The binder, a nanobody, covered a helical stretch and a neighbouring strand of an efflux RND transporter permease subunit from Klebsiella. The structures and binding effects described here were all computed, not measured.

Target sequence, possibly a single domain of the protein: PNIAQTQVKLIPKAPGMTPEEVESRVITPIEQEMLGIPNQAILRSAAKYAIADITIDFTDGTDIYWARQQVAERLSGVMGDLP

Starting nanobody: QVQLVESGGGLVQAGDSLRLSCAASGRTLSDYTVAWFRQAPGKEREFVAAIIWSEDRKYYADSVRGRFTISKDNAKNTVNLRMNSLKSEDTAIYYCAARESDPRTISFRPEHYEYWGQGTQVTVSS

Folding the sequences together gives this model.
């Protein structure tokens, strides 16, 4: 069986923002909030015009539903700080 | 190949500050991500902070955010960790580690870092 890497992707939209604004106003706050989630292996991001691409890879064996729940809880905690 | 040497550890009281330094030789750190990990007795090595040198992009574990500051010194080819408001739970051996950078990518796993210093002991009493 294929043991797929446990990965959660976030694609926040940021209408009208330059990549620099997306990085400082969207990506940075989200990344900082995600750092407290246990079992993370790698955090990657890309800032594009009006959109962010954030990927969190978890250690092998991490339950995908648990991982998604952790990300969702942390994201809700930062949503008030996002434009 | 990169050689890393930590310095600045010591015994302090809760609430004090310390500054750790990680000096690199062999190659410049400009192509590297440098991270601090720490290991308390009986625990596994845990991520503390990291800097992607070329991007000057910094990451902090929740337990130290707001208290610790990671920075770089280009002239000395060093990475510093300023630790303020120290607590007893910060007691650990602090290790400097380096890996070749990938853009906008940070790893929290000790096994993803190729180069390691010897460690420096930080002890925070009462």
């Amino acid at each position: 069986p294929n043991i797929a890497q446990t990965q959660v992707k976030l694609i926040p939209k940021a209408p009208g923002m330059t990549p620099e604004e997306v990085e400082s106003r969207v990506i940075t706050p989200i990344e900082q909030e995600m750092l407290g989630i246990p079992n993370q292996a790698i955090l990657r991001s890309a800032a594009k015009y009006a959109i962010a691409d954030i990927t969190i890879d978890f250690t092998d064996g991490t339950d995908i539903y648990w991982a998604r729940q952790q990300v969702a809880e942390r994201l809700s905690g930062v949503m008030g700080d996002l434009p | 190949q990169v050689q890393l040497v930590e310095s600045g550890g010591g015994l302090v009281q809760a609430g004090d500050s310390l500054r750790l330094s990680c000096a690199a030789s062999g190659r410049t750190l400009s192509d590297y991500t440098v991270a601090w990990f720490r290991q308390a007795p009986g625990k596994e090595r845990e991520f503390v902070a990291a800097i992607i040198w070329s991007e000057d992009r910094k990451y902090y574990a929740d337990s130290v955010r707001g208290r610790f500051t990671i920075s770089k010194d280009n002239a000395k080819n060093t990475v510093n960790l300023r630790m303020n408001s120290l607590k007893s739970e910060d007691t650990a051996i602090y290790y400097c580690a380096a890996r070749e950078s990938d853009p906008r990518t940070i790893s929290f796993r000790p096994e993803h870092y190729e180069y390691w210093g010897q460690g420096t002991q930080v002890t925070v009493s009462s």

Numbering is sequential along each chain, not by an antibody scheme. The target's helical side presented E23, E31, Q32, L35 and G36, mainly to the binder's CDR2 and nearby framework. The target strand from A41 to S45 paired with CDR3 through backbone hydrogen bonds, with target loop residues Q40 and T59 close by. Each candidate was made from, and compared with, the template: the best design up to that point. All edits were in the binder.

## Candidate 1: I106L

I106L changed a CDR3 isoleucine that packed against target L43 and shared a backbone hydrogen bond with it. The candidate was a poorer predicted binder and was dropped. Leucine kept the hydrogen bond, but neither it nor binder Y59 packed against L43 any longer. In this setting, moving the side-chain branch probably loosened a small hydrophobic cluster.

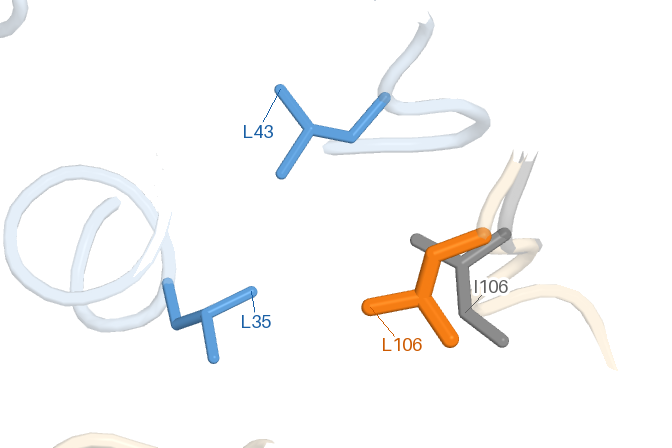
I106L beside target L35 and L43, with the old side chain in gray, the new one in orange and target residues in blue. These views use one predicted model apiece and draw its polar contacts as dashes; the description keeps to bonds found in a majority of the models.

## Candidate 2: S107G, F108Y, R109Y

S107G, F108Y and R109Y altered consecutive CDR3 residues. S107 and F108 had hydrogen-bonded to the backbone of target A41, F108 had rested on L35, Q40, A41 and L43, and R109 on A41 and T59. Together the edits gave a large predicted loss and were discarded. No reliable binding mode emerged, and the edits' separate effects could not be distinguished.

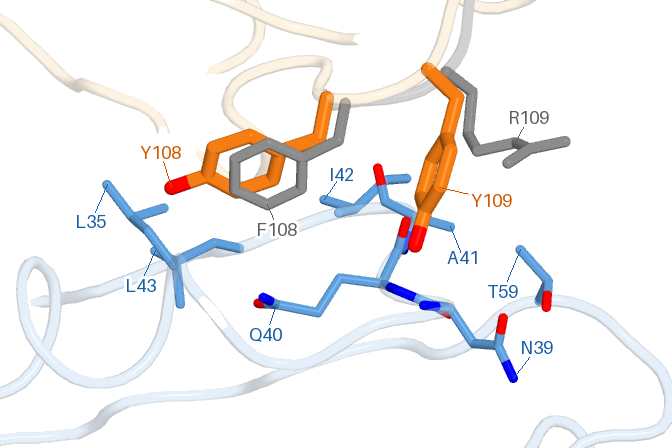
F108Y and R109Y, overlaid on the template's pose, near target L35, Q40, A41, L43 and T59.

## Candidate 3: Y59K

Y59K replaced a CDR2 tyrosine that hydrogen-bonded to target E31 and lay against E31, L35 and L43. It was expected to reduce affinity sharply and was not kept. The complex could not be modelled with confidence. Lysine might seem suited to a nearby glutamate, but it probably could not replace the ring's broad contact with the leucines.

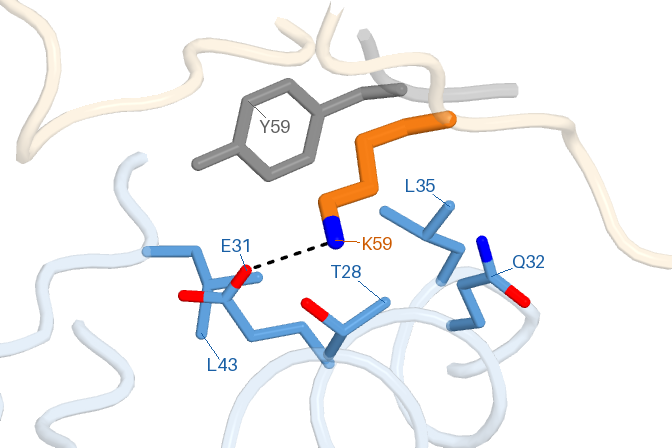
Y59K with target E31, Q32, L35 and L43.

## Candidate 4: H112V

H112V edited a CDR3 histidine that leaned on target I42. This was a much poorer predicted binder, so histidine stayed. With no dependable pose, the cause was unclear. The shorter, branched valine may have failed to reach the strand or to support the loop.

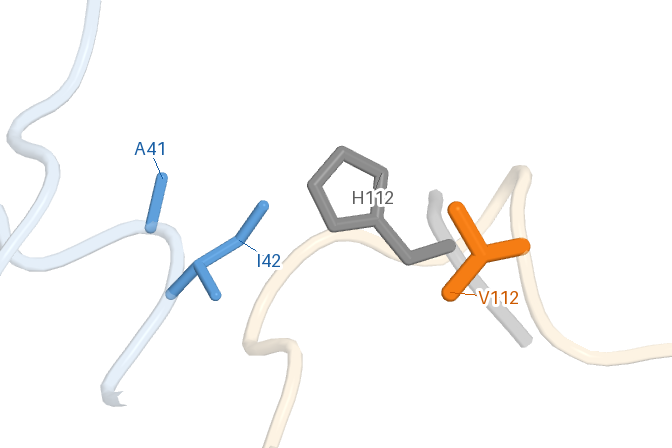
H112V next to target A41 and I42.

## Candidate 5: R104G

R104G removed a CDR3 side chain that formed a salt bridge with target E23 and touched S45, to which the residue was also hydrogen-bonded backbone to backbone. The edit was predicted to be beneficial, and the candidate became the template. Only the backbone bond remained. The contacts alone did not explain the gain, but glycine's flexibility may have let the loop settle against the strand more easily.

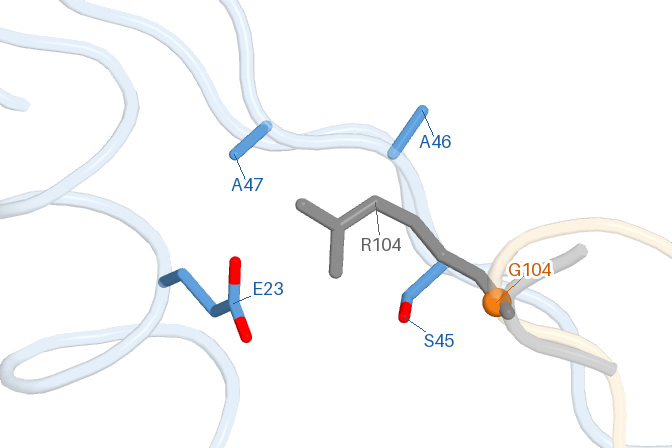
R104G near target E23, S45, A46 and A47.

## Candidate 6: Y59N, G104L, I106F

Y59N, G104L and I106F spanned CDR2 and CDR3. The old residues had provided Y59's contacts with target E31, L35 and L43, G104's backbone bond to S45, and I106's bond and packing with L43. The combination was predicted to be strongly deleterious and was set aside. No convincing pose was found. Losing the tyrosine ring or adding bulk along the strand could each have contributed.

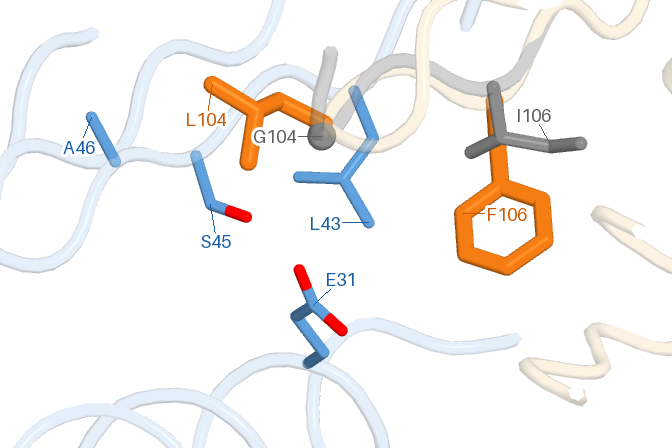
G104L and I106F with target E31, L43, S45 and A46.

## Candidate 7: I106L

I106L was tried with G104 in place, where isoleucine still packed on and hydrogen-bonded to target L43. The result was a predicted loss, leaving the template unchanged. Leucine held the backbone bond but gave up the packing, and binder S107 lost its hydrogen bond to A41. As before, leucine seemed to fit L43 less closely.

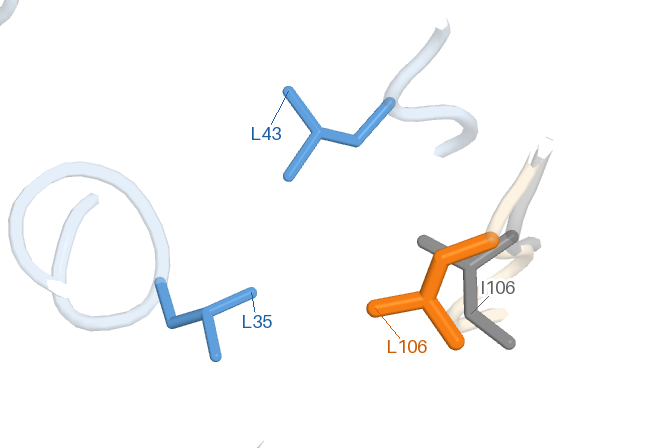
I106L alongside target L35 and L43.

## Candidate 8: F108Y

F108Y added a hydroxyl to a ring that sat against target L35, Q40, A41, I42 and L43, with a backbone bond to A41. The candidate was a far poorer predicted binder and went no further. Tyrosine retained all but the I42 contact, while binder S107 lost its bond to A41. These modest changes hardly explained the outcome, though a polar tip may have been costly in this largely nonpolar spot.

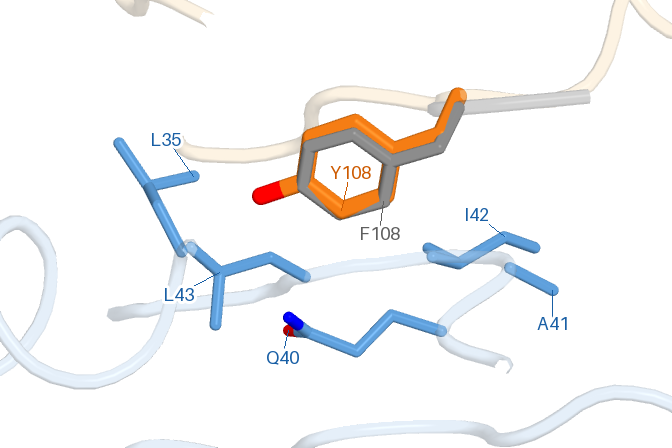
F108Y among target L35, Q40, A41, I42 and L43.

## Candidate 9: G104I

G104I put a side chain on a residue whose only contact was its backbone bond to target S45. A large predicted loss followed, and glycine was retained. The binder could not be placed reliably. Unlike glycine or the original arginine, isoleucine branches right beside the backbone, which may have hindered the shape the loop needed.

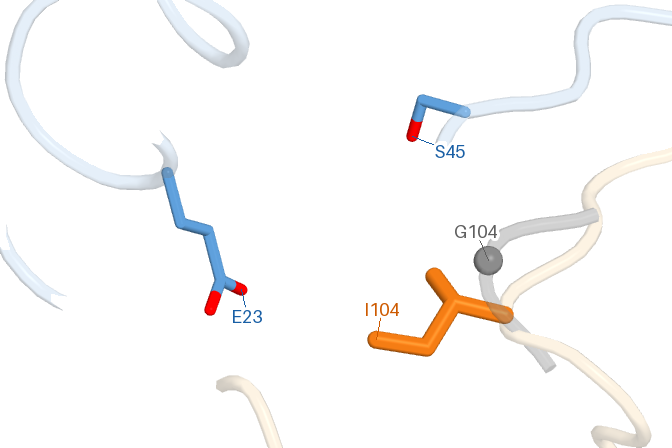
G104I near target E23 and S45.

## Candidate 10: Y59S

Y59S shortened the tyrosine that spanned target E31, L35 and L43. The edit was expected to reduce affinity greatly and was rejected. Serine only grazed L35, binder R57 lost its salt bridge to E23, and binder I106 came away from L43. The ring probably both covered the leucines and steadied the surrounding interface.

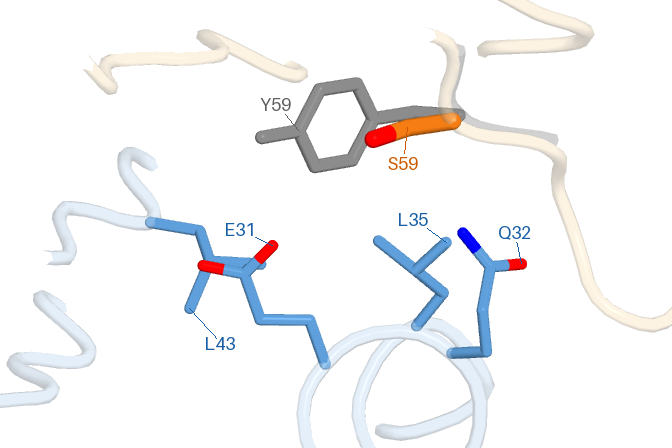
Y59S facing target E31, Q32, L35 and L43.

## Candidate 11: R109W

R109W exchanged an arginine lying on target A41 and T59 for tryptophan. It was predicted to be highly deleterious, and the template stood. No trustworthy pose was available to explain this, but the wide, rigid indole may have been too large for this edge of the site.

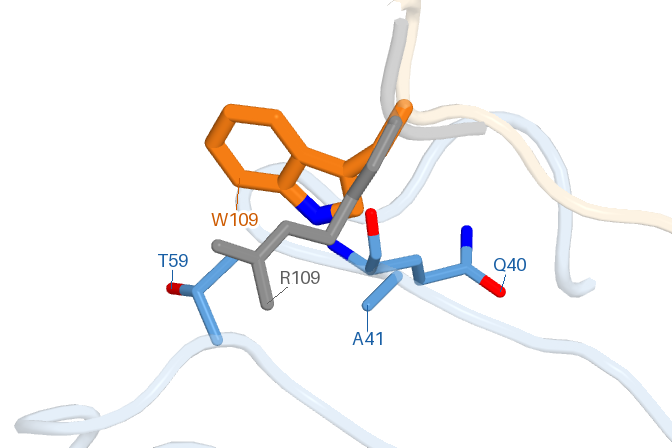
R109W by target Q40, A41 and T59.

## Candidate 12: I106T

I106T changed the isoleucine that was packed against, and backbone-bonded to, target L43. This brought a steep predicted loss and was not carried forward. The modelled binding mode became uncertain. Threonine kept isoleucine's branching but was smaller and polar, suggesting that the position needed hydrophobic bulk.

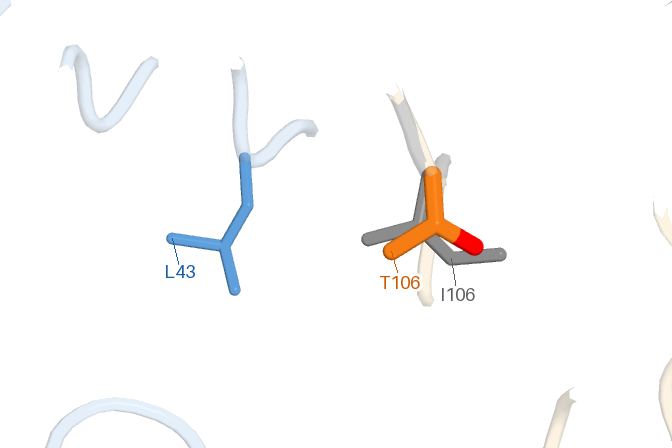
I106T opposite target L43.

## Candidate 13: F108L

F108L replaced the ring that contacted target L35, Q40, A41, I42 and L43. The candidate was a better predicted binder and took over as the template. Leucine kept L35, Q40, A41 and the backbone bond to A41, but no longer packed on I42 or L43, and binder S107 lost its hydrogen bond. A compact nonpolar side chain may have fitted more comfortably. Since the S107 bond also vanished with F108Y, it was unlikely to have decided either outcome.

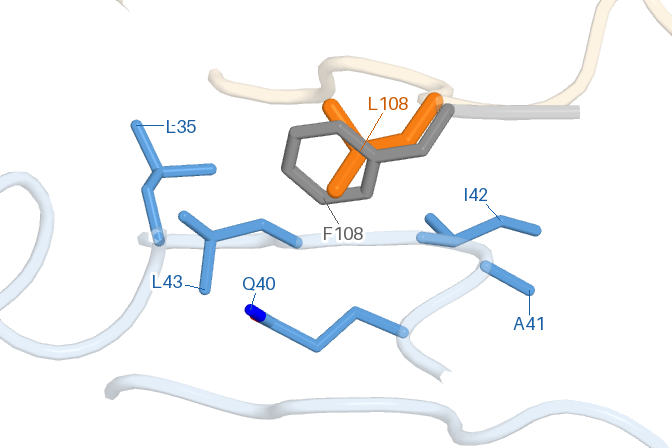
F108L with target L35, Q40, A41, I42 and L43.

## Candidate 14: S107K

S107K lengthened a serine that now only brushed target A41 and I42. The edit was predicted to be neutral and was not adopted. Lysine lay against I42, while binder H112 shifted from I42 to A41 and binder R109 left T59. The new contact apparently just offset those given up.

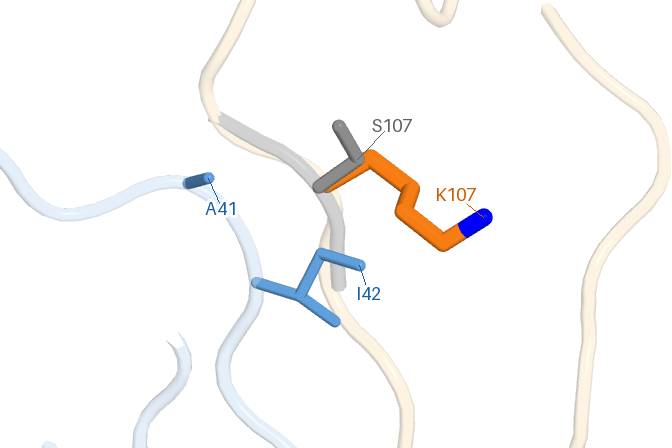
S107K beside target A41 and I42.

## Candidate 15: G104Y, T105V, H112N

G104Y, T105V and H112N edited CDR3 residues that had, respectively, bonded to the backbone of target S45, packed on R44 and packed on I42. The set was expected to reduce affinity severely and was dropped. The S45 and R44 contacts survived, but asparagine scarcely reached A41 and I42. Binder Y59 and I106 both stopped packing on L43, and binder E55 approached the like-charged E23. Looser packing and repulsion were plausible causes, though no single edit could be blamed.

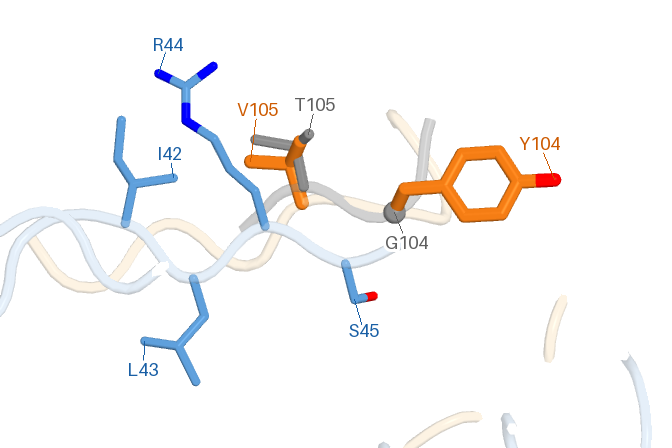
G104Y and T105V along target I42, L43, R44 and S45.

## Candidate 16: S101A, I106L, S107K

S101A, I106L and S107K all fell in CDR3. S101 had no persistent target contact, I106 packed on and bonded to target L43, and S107 lightly touched A41 and I42. The combination gave a predicted gain and became the template.

A101 made no steady contact either. L106 kept the backbone bond to L43 but packed on L35, and K107 lay on I42, again with binder H112 moving to A41 and R109 leaving T59. The L35 contact had not appeared with I106L alone, when position 108 was still phenylalanine, so the smaller L108 may have made room. The gain could not be assigned to any one edit.

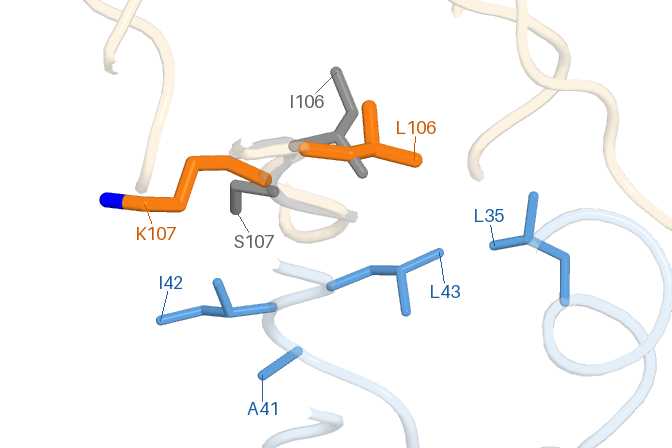
I106L and S107K with target L35, A41, I42 and L43.

## Candidate 17: R109F

R109F replaced an arginine that by now packed only on target A41. Predicted binding was essentially unchanged, and arginine was kept. Phenylalanine touched Q40 and T59 as well as A41. The position therefore seemed not to need a positive charge in this template, and wider contact brought no clear advantage.

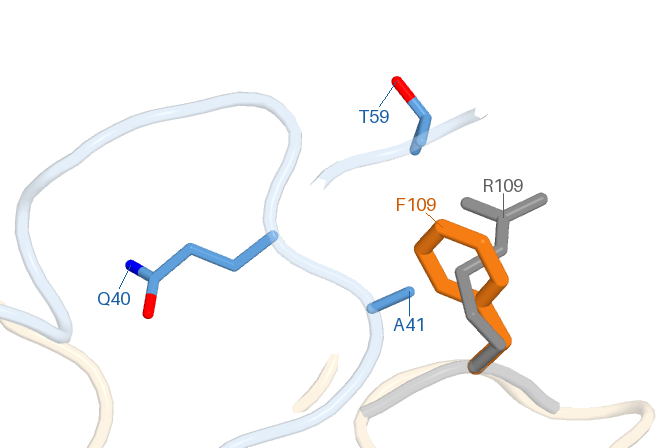
R109F against target Q40, A41 and T59.

## Candidate 18: G104S, L108I, R109N

G104S, L108I and R109N changed the glycine bonded to target S45, the leucine against L35, Q40 and A41, and the arginine on A41. The candidate was a much poorer predicted binder and was discarded. Those contacts all persisted, I108 and binder L106 gained packing on L43, and binder H112 returned from A41 to I42. The contacts did not account for the loss, and the edits' effects could not be separated.

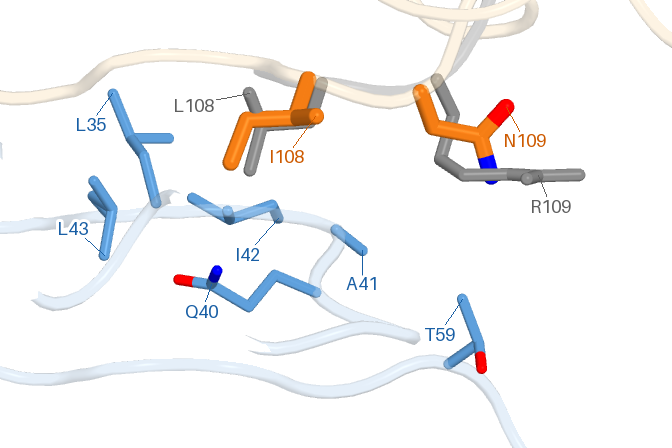
L108I and R109N near target L35, Q40, A41, L43 and T59.

## Candidate 19: K58Y

K58Y edited a CDR2 lysine that had no lasting target contact in the template. The change was predicted to be neutral and was not taken up. Tyrosine just skimmed target Q32, and binder R57 stopped packing on E23. The side chain probably lay too far to the periphery to matter much.

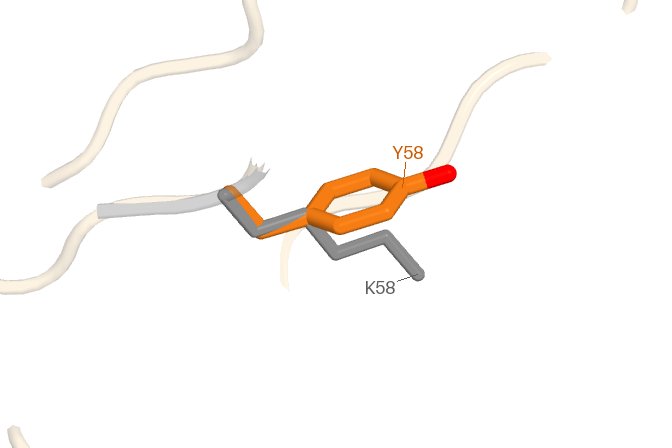
K58Y, with no target residue close enough to be drawn.

## What the target wants from a binder

The best design was candidate 16, a far better predicted binder than the starting nanobody, with a confidently modelled interface. It carried S101A, R104G, I106L, S107K and F108L.

Final sequence: QVQLVESGGGLVQAGDSLRLSCAASGRTLSDYTVAWFRQAPGKEREFVAAIIWSEDRKYYADSVRGRFTISKDNAKNTVNLRMNSLKSEDTAIYYCAAREADPGTLKLRPEHYEYWGQGTQVTVSS

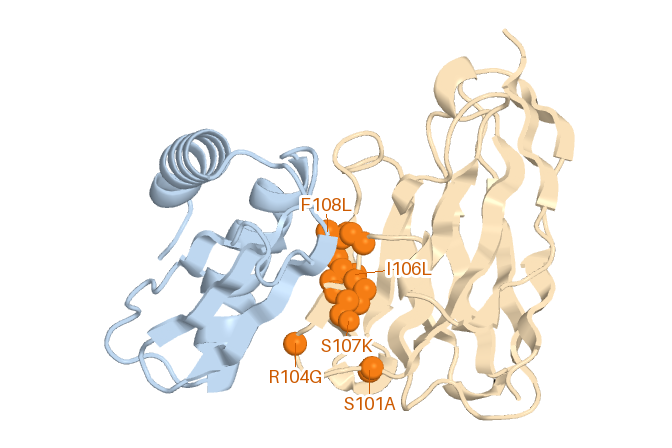
The whole final complex, with the target in pale blue, the binder in pale orange and side chains that differ from the start as orange spheres.

The predictions favored a CDR3 paired with the target strand through backbone bonds from binder positions 104, 106 and 108 to S45, L43 and A41. Glycine did best at 104, even at the cost of a salt bridge. Target L35 and L43 called for hydrophobic cover: tyrosine at 59, leucine at 108, and isoleucine or leucine at 106, with leucine succeeding only alongside L108, K107 and A101.

On the helical side, binder R57 formed salt bridges with target E23 and E31, and R65 with E33, although neither arginine was varied. Positions 58, 107 and 109 had some latitude, accepting tyrosine, lysine and phenylalanine respectively with little predicted effect.

The predictions argued against lysine or serine at 59, isoleucine at 104, threonine at 106, tyrosine at 108, tryptophan at 109 and valine at 112. Overall, they favored a well-fitted backbone and snug nonpolar packing over simply adding contacts.